The target is peptidyl-prolyl cis-trans isomerase C.

Target sequence: MASKVRASHILVKTEAEAKAVLGNLRAGDDFATVAKKFSTCPSGKKGGDLGWFGKGMMVKEFEDAAFKAKVGEIVGPVKTKFGYHLIKVTETK

Starting antibody Fv, numbered sequentially along its heavy (H:) and light (L:) chains: VH: EVTLKESGPALVKPTQTLTLTCTFSGFSDDVFSSLVGWIRQPPGKALEWLANIKYDDKKDYNPSLKNRLTISKDTSKNQVVLTMTNMDPVDTATYYCARWEPFYGFVWGQGTMVTVSS VL: DIQMTQSPSSLSASVGDRVTITCLASEDVYENVAWYQQKPGKAPKLLIYAADVLKSGVPSRFSGSGSGTDYTLTISSLQPEDFATYYCQQYFDLPYTFGGGTKVEIK

The predicted pose of the binder on its target:
């Protein structure tokens, strides 16, 4: 397993919102554009990019999903105490 | 909103052991869901990271101080505790606790000043 | 340990000036950089994390940039309340480390 991942995410309040956003992404909408439009996280302003992180820096549910995902894969909705996440891992190391 | 407050003695004599407590308050189900750390700042000097504890209880210590530091958490009291042995006047500093808020960055306590002198 | 070399150690500036502070990491920190403002007697206040993400509530005149080993904090138009000491921090590898600080003083 990778020790560090770089990922982007889109954070929304409800599962219904997350499923709608996932529909946009599956229809081919650009992840960064959708993040700028819908994400409630500050990272949304830069297209959802969280940069690199290792284990212990995120909440467990998010971390588990991100470290299991293949590069380029969009995973989610993932529920955390912050809401619902759509996650795209862009790099691993 | 989770807030952090450091507590401990303001004055410690050389060779004594310092115990500091970081107490968390606010509406949060699990304040220990990410990294909590301790930092110090001697008067007029730069900040120095001392130790941290992660949600899986993994602990890391600044190597320059490794044999003097112990970090632990007490989930029943919503506290993180730091002990530092064999205190010396050069350890006089303001001690801060800080918590990594996933996706939103570090949140710091107000700090507590510890003076080490005879 | 990853060293953070911050420059300058101090600077004098006037209200309205553009101020740039740099940090050089001894190795790649993959944008795991935070910037703090600290006023005398107060705890550090987070301005920027992830190299370029502005903390909520921080004025937009503050910005961060950089990649690899080179990172920059910019204040686009210095205000009276911005006279303080600024620190960079890497949080990529433990122990986390801070720059030596930059004191921004009124000219």
């Amino acid at each position: 397993m990778a020790s560090k991942v770089r990922a982007s995410h889109i954070l929304v309040k409800t599962e219904a919102e997350a499923k709608a956003v996932l529909g946009n992404l599956r229809a081919g909408d650009d992840f960064a554009t959708v993040a700028k439009k819908f994400s409630t996280c500050p990272s949304g302003k830069k297209g959802g990019d969280l940069g690199w992180f290792g284990k212990g820096m995120m909440v467990k549910e998010f971390e588990d999903a991100a470290f299991k995902a293949k590069v380029g894969e969009i995973v989610g909705p993932v529920k955390t105490k912050f809401g619902y996440h759509l996650i795209k891992v862009t790099e691993t190391k | 909103e989770v807030t952090l407050k450091e507590s401990g003695p303001a004055l410690v004599k050389p060779t004594q052991t310092l115990t500091l407590t970081c107490t968390f308050s606010g509406f949060s189900d699990d304040v220990f869901s990410s990294l909590v750390g301790w930092i110090r700042q001697p008067p007029g000097k730069a900040l120095e990271w001392l130790a941290n504890i992660k949600y899986d209880d993994k602990k890391d210590y600044n190597p320059s101080l490794k044999n003097r530091l112990t970090i632990s958490k007490d989930t029943s009291k919503n506290q993180v505790v730091l002990t530092m042995t064999n205190m010396d006047p050069v350890d006089t500093a303001t001690y801060y606790c800080a918590r990594w808020e996933p996706f939103y960055g570090f949140v710091w306590g107000q700090g507590t000043m510890v003076t080490v002198s005879s | 340990d990853i060293q953070m070399t911050q420059s300058p150690s101090s600077l004098s500036a006037s209200v309205g000036d553009r101020v740039t502070i740099t940090c050089l990491a001894s190795e790649d920190v993959y944008e795991n950089v935070a910037w703090y403002q600290q006023k005398p007697g107060k705890a550090p206040k987070l301005l920027i994390y992830a190299a370029d993400v502005l903390k909520s509530g921080v004025p937009s005149r503050f910005s961060g940039s950089g990649s690899g080993t080179d990172y920059t904090l910019t204040i686009s138009s210095l205000q009276p309340e911005d006279f303080a000491t600024y620190y960079c921090q890497q949080y990529f590898d433990l122990p986390y480390t801070f720059g030596g600080g930059t004191k921004v003083e009124i000219k």

Every structure and binding outcome here is a computed prediction, with no affinity measurement behind it.

## Candidate 1: H:P102R

In CDR-H3, H:Pro102 rests against target Met58 and Phe82. What happens when H:P102R puts an arginine there?

Prediction: Binding is far weaker than for the starting design, which remains the running best. The candidate cannot be placed reliably on the target. A long, charged side chain probably suits these nonpolar neighbors poorly, and the loop may also miss proline's rigidity.

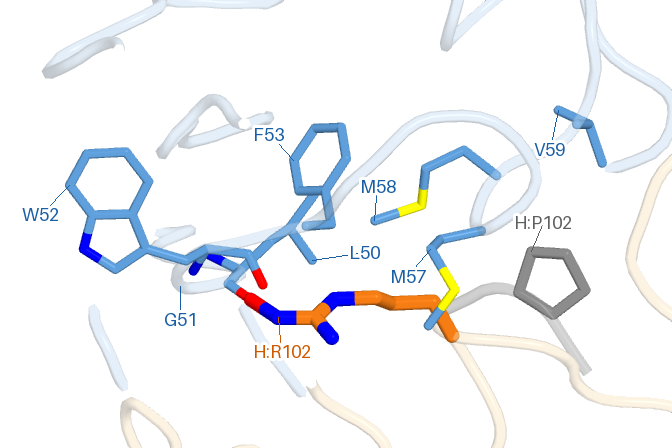
H:P102R near target Trp52, Met57 and Met58, with the old side chain gray, the new one orange and target residues blue. Each close-up shows one of several predicted models, with close polar atoms joined by dashes; a bond that most other predictions lack is treated as absent in the text.

## Candidate 2: L:S56W

L:Ser56 in CDR-L2 only grazes target Pro42. Does the much larger side chain of L:S56W make a difference?

Prediction: The candidate scores about level with the running best and is not kept. The tryptophan finds no lasting contact with the target, so this position seems too peripheral for the added bulk to matter.

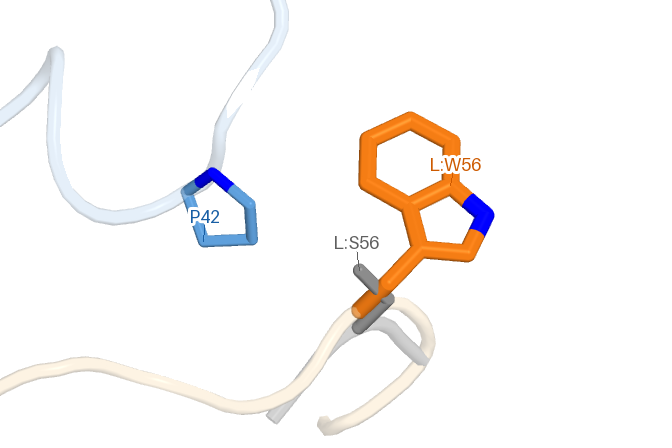
L:S56W shown with target Pro42.

## Candidate 3: H:W100L/H:F103E

H:Trp100 lies against target Met57 and hydrogen bonds to its backbone. Further along CDR-H3, H:Phe103 sits among target His9, Leu50, Met58, Phe62, Phe82 and His85. How does H:W100L/H:F103E fare?

Prediction: The pair scores far below the running best and yields no dependable bound structure. Leucine cannot donate a side-chain hydrogen bond, and glutamate would bring charge into a largely nonpolar pocket. Either replacement, or both, could be responsible.

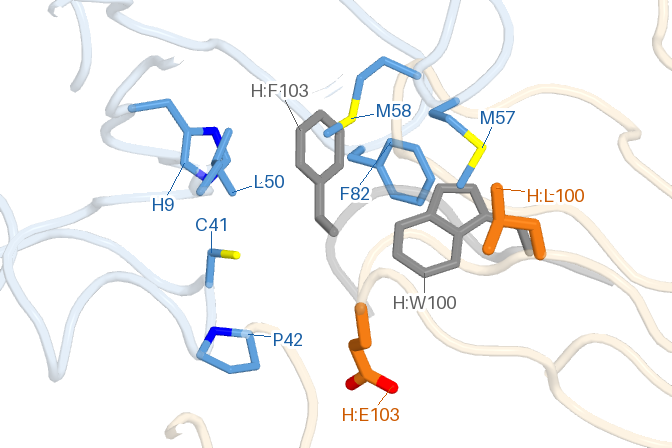
H:W100L/H:F103E laid onto the running best's pose, near target His9, Met57, Met58 and Phe82.

## Candidate 4: H:W100I

What if H:W100I alone exchanges the tryptophan that contacts target Met57 for another hydrophobic residue?

Prediction: Binding is much weaker, and the bound arrangement is uncertain. Hydrophobicity alone appears insufficient here. Isoleucine has neither the broad ring that covers target Met57 nor the ring NH that can bond to a backbone carbonyl.

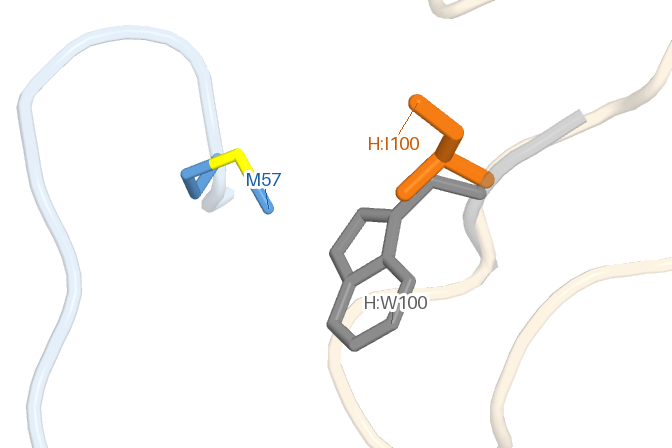
H:W100I beside target Met57.

## Candidate 5: H:E101A

H:Glu101 in CDR-H3 leans on target Phe82. What follows from shortening it with H:E101A?

Prediction: The candidate scores far below the running best, with no trustworthy placement on the target. The Phe82 contact does not readily explain so large a loss. The glutamate may also support the loop's shape or offset the positive charges of H:Arg99 and target Lys81, which lie close together.

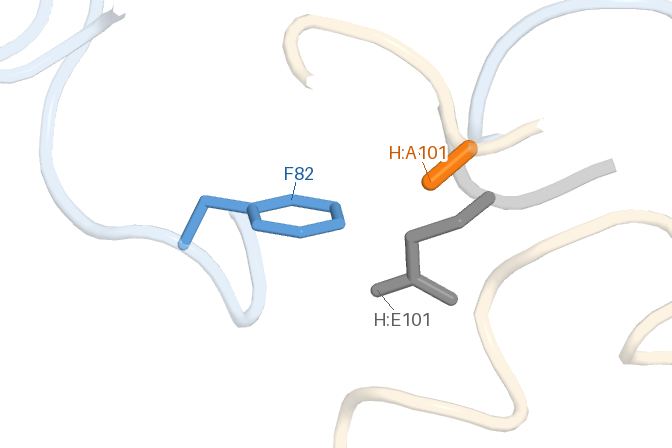
H:E101A next to target Phe82.

## Candidate 6: H:K54F

In CDR-H2, H:Lys54 hydrogen bonds to the backbone of target Lys55 and touches target Gly56. How does the aromatic replacement H:K54F compare?

Prediction: Binding is essentially unchanged, and the running best stays. Phenylalanine gives up the hydrogen bond but still lies against target Gly56. That bond is apparently dispensable, or the ring's packing makes up for it.

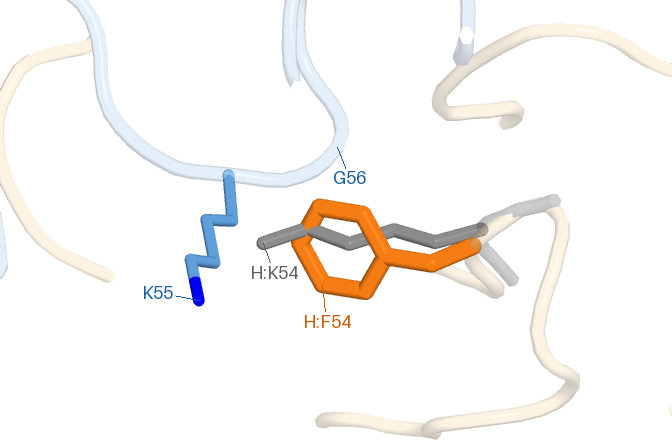
H:K54F with target Lys55 and Gly56.

## Candidate 7: H:S28Q

H:Ser28 in CDR-H1 makes only glancing contact with target Lys81. What does the longer polar side chain of H:S28Q do?

Prediction: The candidate roughly ties with the running best and is set aside. The glutamine has no persistent partner on the target. Nearby, H:Asp29 gains a salt bridge to target Lys81 while H:Ser33 loses its hydrogen bond to that lysine, and the two changes may cancel.

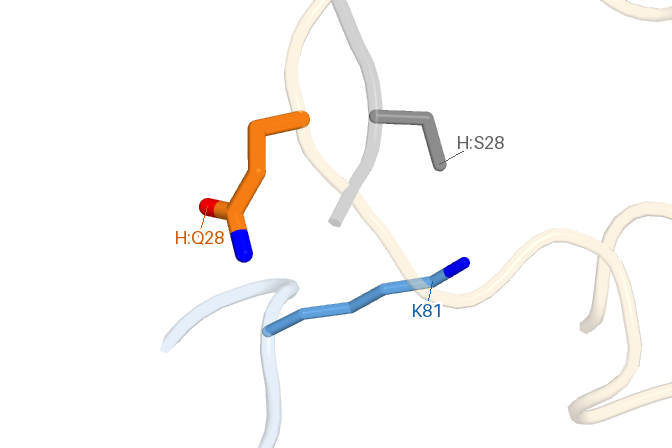
H:S28Q shown with target Lys81.

## Candidate 8: H:P102V/L:F92N

H:Pro102 contacts target Met58 and Phe82, while L:Phe92 in CDR-L3 lies along target Lys4 and bonds to it through its own backbone. What is the effect of H:P102V/L:F92N?

Prediction: The pair is predicted to weaken binding greatly. Valine keeps proline's partners and adds target Val59, while asparagine retains the backbone bond and trades packing on target Lys4 for a hydrogen bond. H:Phe103 also reaches target Cys41, and H:Lys54 stops packing against target Gly56. These contacts do not clearly explain the drop. Lost loop rigidity and lost aromatic packing are both plausible causes.

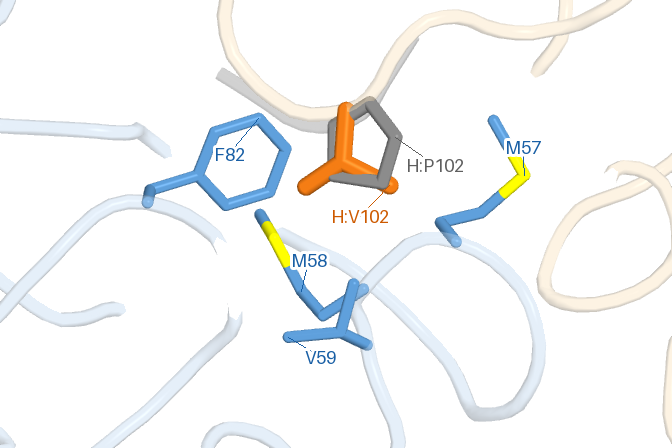
The H:P102V replacement among target Met57, Met58, Val59 and Phe82.

## Candidate 9: H:S34N/H:Y55A

H:Ser34 in CDR-H1 brushes target Gly56. H:Tyr55 in CDR-H2 rests on target Gly56 and Glu63 and hydrogen bonds to the latter. Where does H:S34N/H:Y55A land?

Prediction: It scores below the running best. Alanine falls out of steady contact, asparagine only skims target Met58, Val59 and Lys81, and H:Ser33 loses its bond to that lysine. Removing the tyrosine's interactions is a likely cost, although the two replacements are not tested separately.

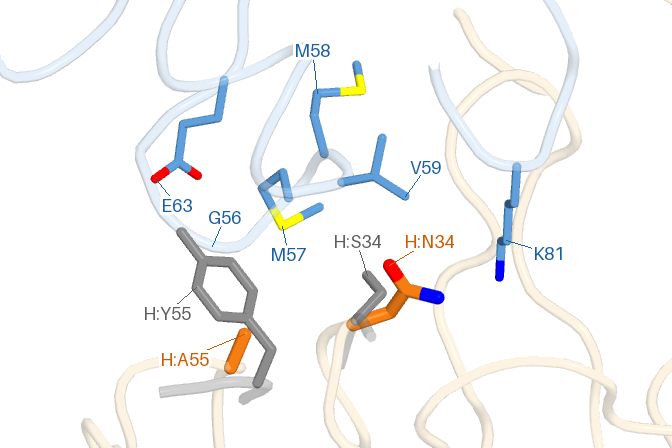
H:S34N/H:Y55A with target Gly56, Val59, Glu63 and Lys81.

## Candidate 10: H:L35N/L:A50L

H:Leu35 in CDR-H1 lightly touches target Gly56 and Met57, and L:Ala50 in CDR-L2 has no regular contact with the target. Does H:L35N/L:A50L shift the balance?

Prediction: Binding stays about the same, so neither replacement is carried forward. The asparagine keeps the same faint contacts, and the new leucine meets target Leu50. Either this added packing is worth little, or a cost at H:Asn35 offsets it.

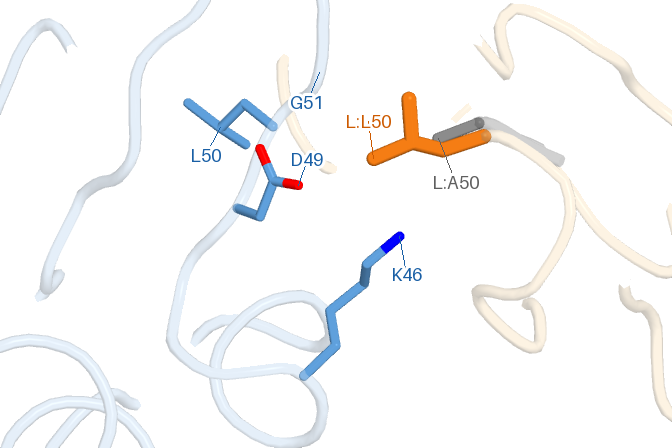
The L:A50L replacement near target Lys46, Asp49 and Leu50.

## Candidate 11: H:F103Q

H:Phe103 occupies the pocket whose lining includes target Leu50, Met58, Phe62 and Phe82. How does an uncharged polar side chain do there, in H:F103Q?

Prediction: Binding is far weaker, and no convincing complex emerges. This single replacement shows that the position matters even when no charge is introduced. An amide is probably a poor substitute for a ring among so much nonpolar surface.

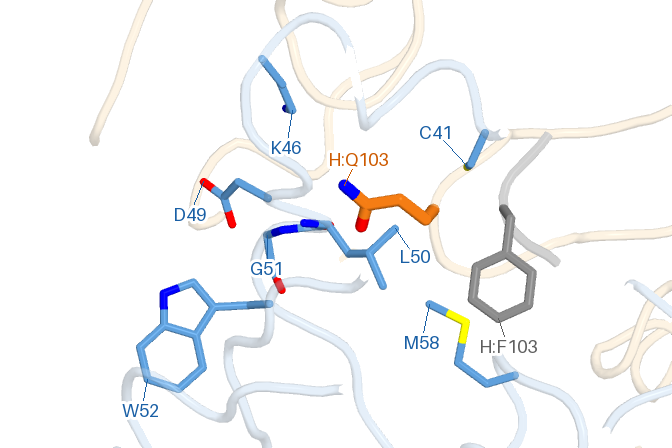
H:F103Q laid onto the running best's pose, near target Cys41, Leu50, Trp52 and Met58.

## Candidate 12: H:S34T/H:K54Y

H:Ser34 grazes target Gly56, while H:Lys54 lies against that glycine and bonds to the backbone of target Lys55. What comes of H:S34T/H:K54Y?

Prediction: The pair is predicted to strengthen binding, and this candidate becomes the running best. Threonine lightly contacts target Gly56, Met58 and Val59, and tyrosine rests on target Gly56 without the lysine's hydrogen bond. Elsewhere, H:Phe103 gains contact with target Cys41, and L:Tyr91 with target Met57. The interface may settle more snugly, but neither replacement can take the credit alone.

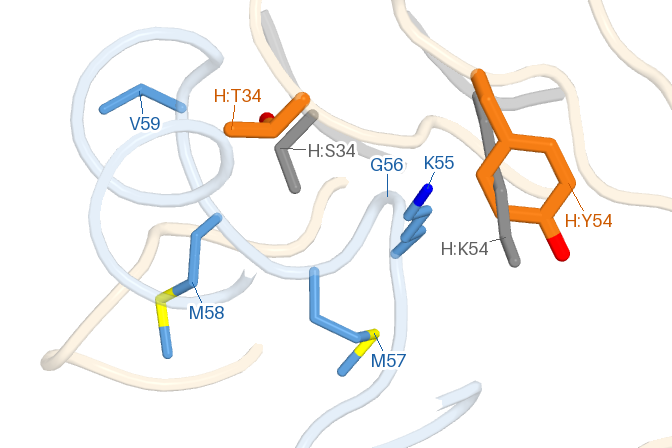
H:S34T/H:K54Y along the target stretch from Lys55 to Val59.

## Candidate 13: H:F103V

H:Phe103 now touches target Cys41 as well as its earlier pocket partners. What happens with H:F103V, which keeps the position hydrophobic?

Prediction: The candidate scores far below the new running best and has no reliable bound pose. Valine is short and branched, so it probably cannot reach the pocket walls that the phenyl ring spans.

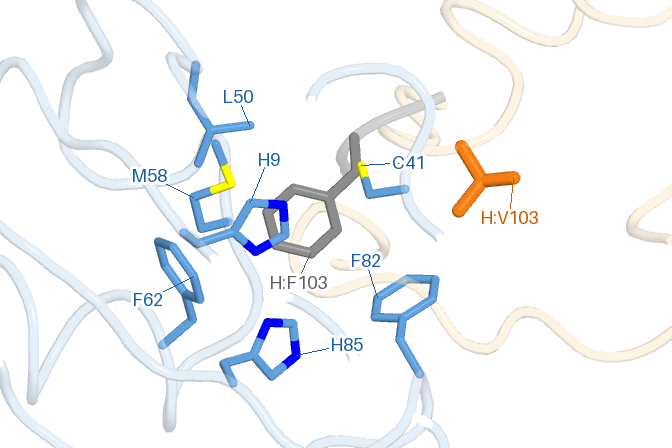
H:F103V laid onto the running best's pose, among target His9, Cys41, Phe62 and Phe82.

## Candidate 14: L:F92Y

L:Phe92 lies against target Lys4 and makes a backbone hydrogen bond to it. Does adding a hydroxyl through L:F92Y matter?

Prediction: Binding is stronger, and the replacement joins the running best. Tyrosine preserves the interactions with target Lys4 and adds a hydrogen bond to target Lys93. The likely advantage is a polar contact gained without giving up the ring, which the asparagine in candidate 8 lacks.

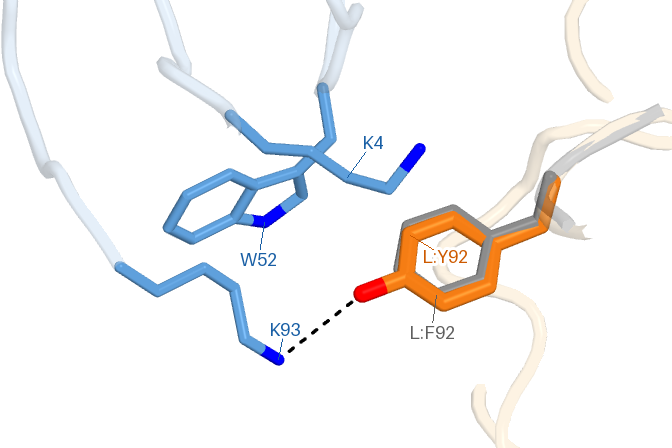
L:F92Y with target Lys4, Trp52 and Lys93.

## Candidate 15: H:Y54Q

H:Tyr54, carried forward from candidate 12, sits against target Gly56. How does the design respond to H:Y54Q?

Prediction: Binding hardly changes, and the tyrosine stays. Glutamine keeps the contact with target Gly56 and restores the hydrogen bond to the backbone of target Lys55. The position seems to accept varied side chains that reach the glycine. This hints that H:Thr34 contributes to the gain in candidate 12, without establishing it.

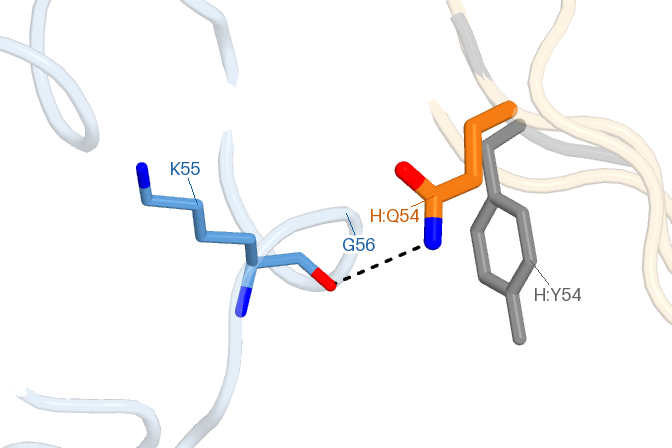
H:Y54Q beside target Lys55 and Gly56.

## Candidate 16: H:F103S

The ring of H:Phe103 contacts target His9, Met58, Phe62 and the rest of their pocket. What does a small hydroxyl-bearing residue, introduced by H:F103S, do in its place?

Prediction: The replacement is predicted to weaken binding sharply, leaving the antibody's position on the target unresolved. Serine would presumably leave most of the pocket empty while offering little to its nonpolar lining.

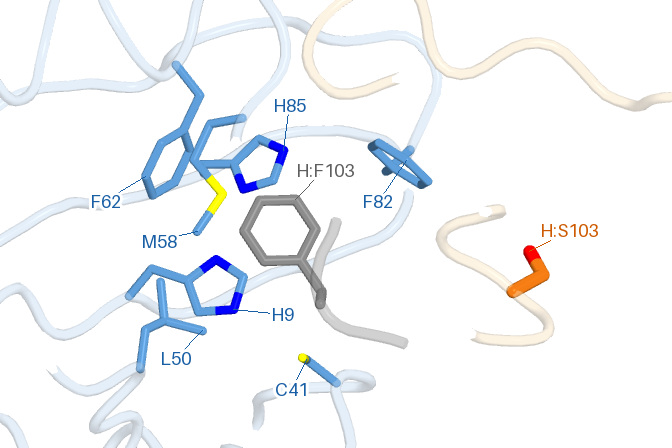
H:F103S laid onto the running best's pose, with target Leu50, Met58, Phe62 and His85.

## Candidate 17: H:E101V/H:F103A

H:Glu101 touches target Phe82, which also borders the pocket holding H:Phe103. How do the two nonpolar replacements in H:E101V/H:F103A perform?

Prediction: Together they score far below the running best, and no credible pose is available to inspect. Alanine probably underfills the pocket, and valine removes the glutamate's charge. Other replacements at each position are damaging on their own, so both may contribute.

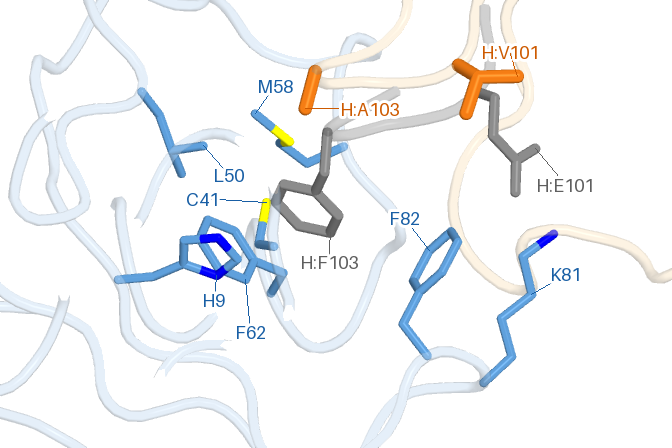
H:E101V/H:F103A laid onto the running best's pose, near target Met58, Phe62, Lys81 and Phe82.

## Candidate 18: L:Y96W

L:Tyr96 in CDR-L3 just reaches target Met57. What is the result of enlarging its ring system with L:Y96W?

Prediction: The candidate scores above the running best and takes its place. Tryptophan also makes only marginal contact with target Met57, so the contacts do not explain the gain. One possibility is that the larger ring steadies the neighboring antibody loops.

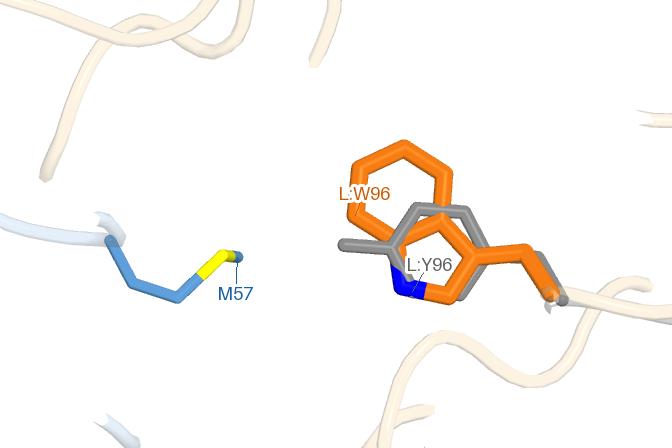
L:Y96W near target Met57.

## What the predictions favor

The overall best is candidate 18, which carries H:S34T/H:K54Y/L:F92Y/L:Y96W. Its predicted binding is far stronger than that of the starting design, and its interface is modelled with confidence.

Final sequence: VH: EVTLKESGPALVKPTQTLTLTCTFSGFSDDVFSTLVGWIRQPPGKALEWLANIYYDDKKDYNPSLKNRLTISKDTSKNQVVLTMTNMDPVDTATYYCARWEPFYGFVWGQGTMVTVSS VL: DIQMTQSPSSLSASVGDRVTITCLASEDVYENVAWYQQKPGKAPKLLIYAADVLKSGVPSRFSGSGSGTDYTLTISSLQPEDFATYYCQQYYDLPWTFGGGTKVEIK

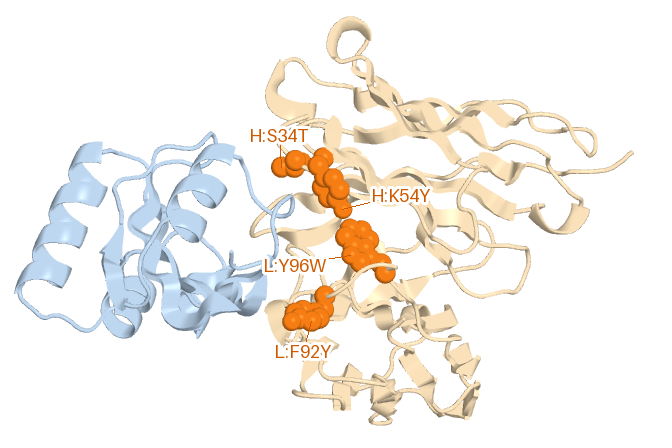
The whole final complex, with the target pale blue, the antibody pale orange and the side chains of H:S34T/H:K54Y/L:F92Y/L:Y96W as orange spheres.

Above all, the predictions favor a CDR-H3 fitted to the target's nonpolar pocket and its rim. H:Phe103 supplies an aromatic ring among target His9, Cys41, Leu50, Met58, Phe62, Phe82 and His85. H:Trp100 offers target Met57 a broad face and a hydrogen bond donor. Between them, acidic H:Glu101 and rigid H:Pro102 lie against target Phe82, and both are best retained.

Around this core, the favored design uses tyrosines that both pack and hydrogen bond: H:Tyr55 at target Glu63, and L:Tyr92 at target Lys4 and Lys93. The predictions also prefer the larger aromatic L:Trp96 and the pairing of H:Thr34 with H:Tyr54, though glutamine serves about as well at the latter position. Further modelled contacts, such as H:Tyr104 with target Pro42, L:Tyr30 with target Trp52 and the salt bridge from L:Asp52 to target Lys46, are not tested by any replacement.

The predictions argue against small, polar or charged substitutes for H:Phe103, aliphatic ones for H:Trp100 or H:Glu101, and arginine in place of H:Pro102. They show no benefit from the larger side chains tried at the peripheral H:Ser28 and L:Ser56. They favor keeping the CDR-H3 core intact and refining the residues around it.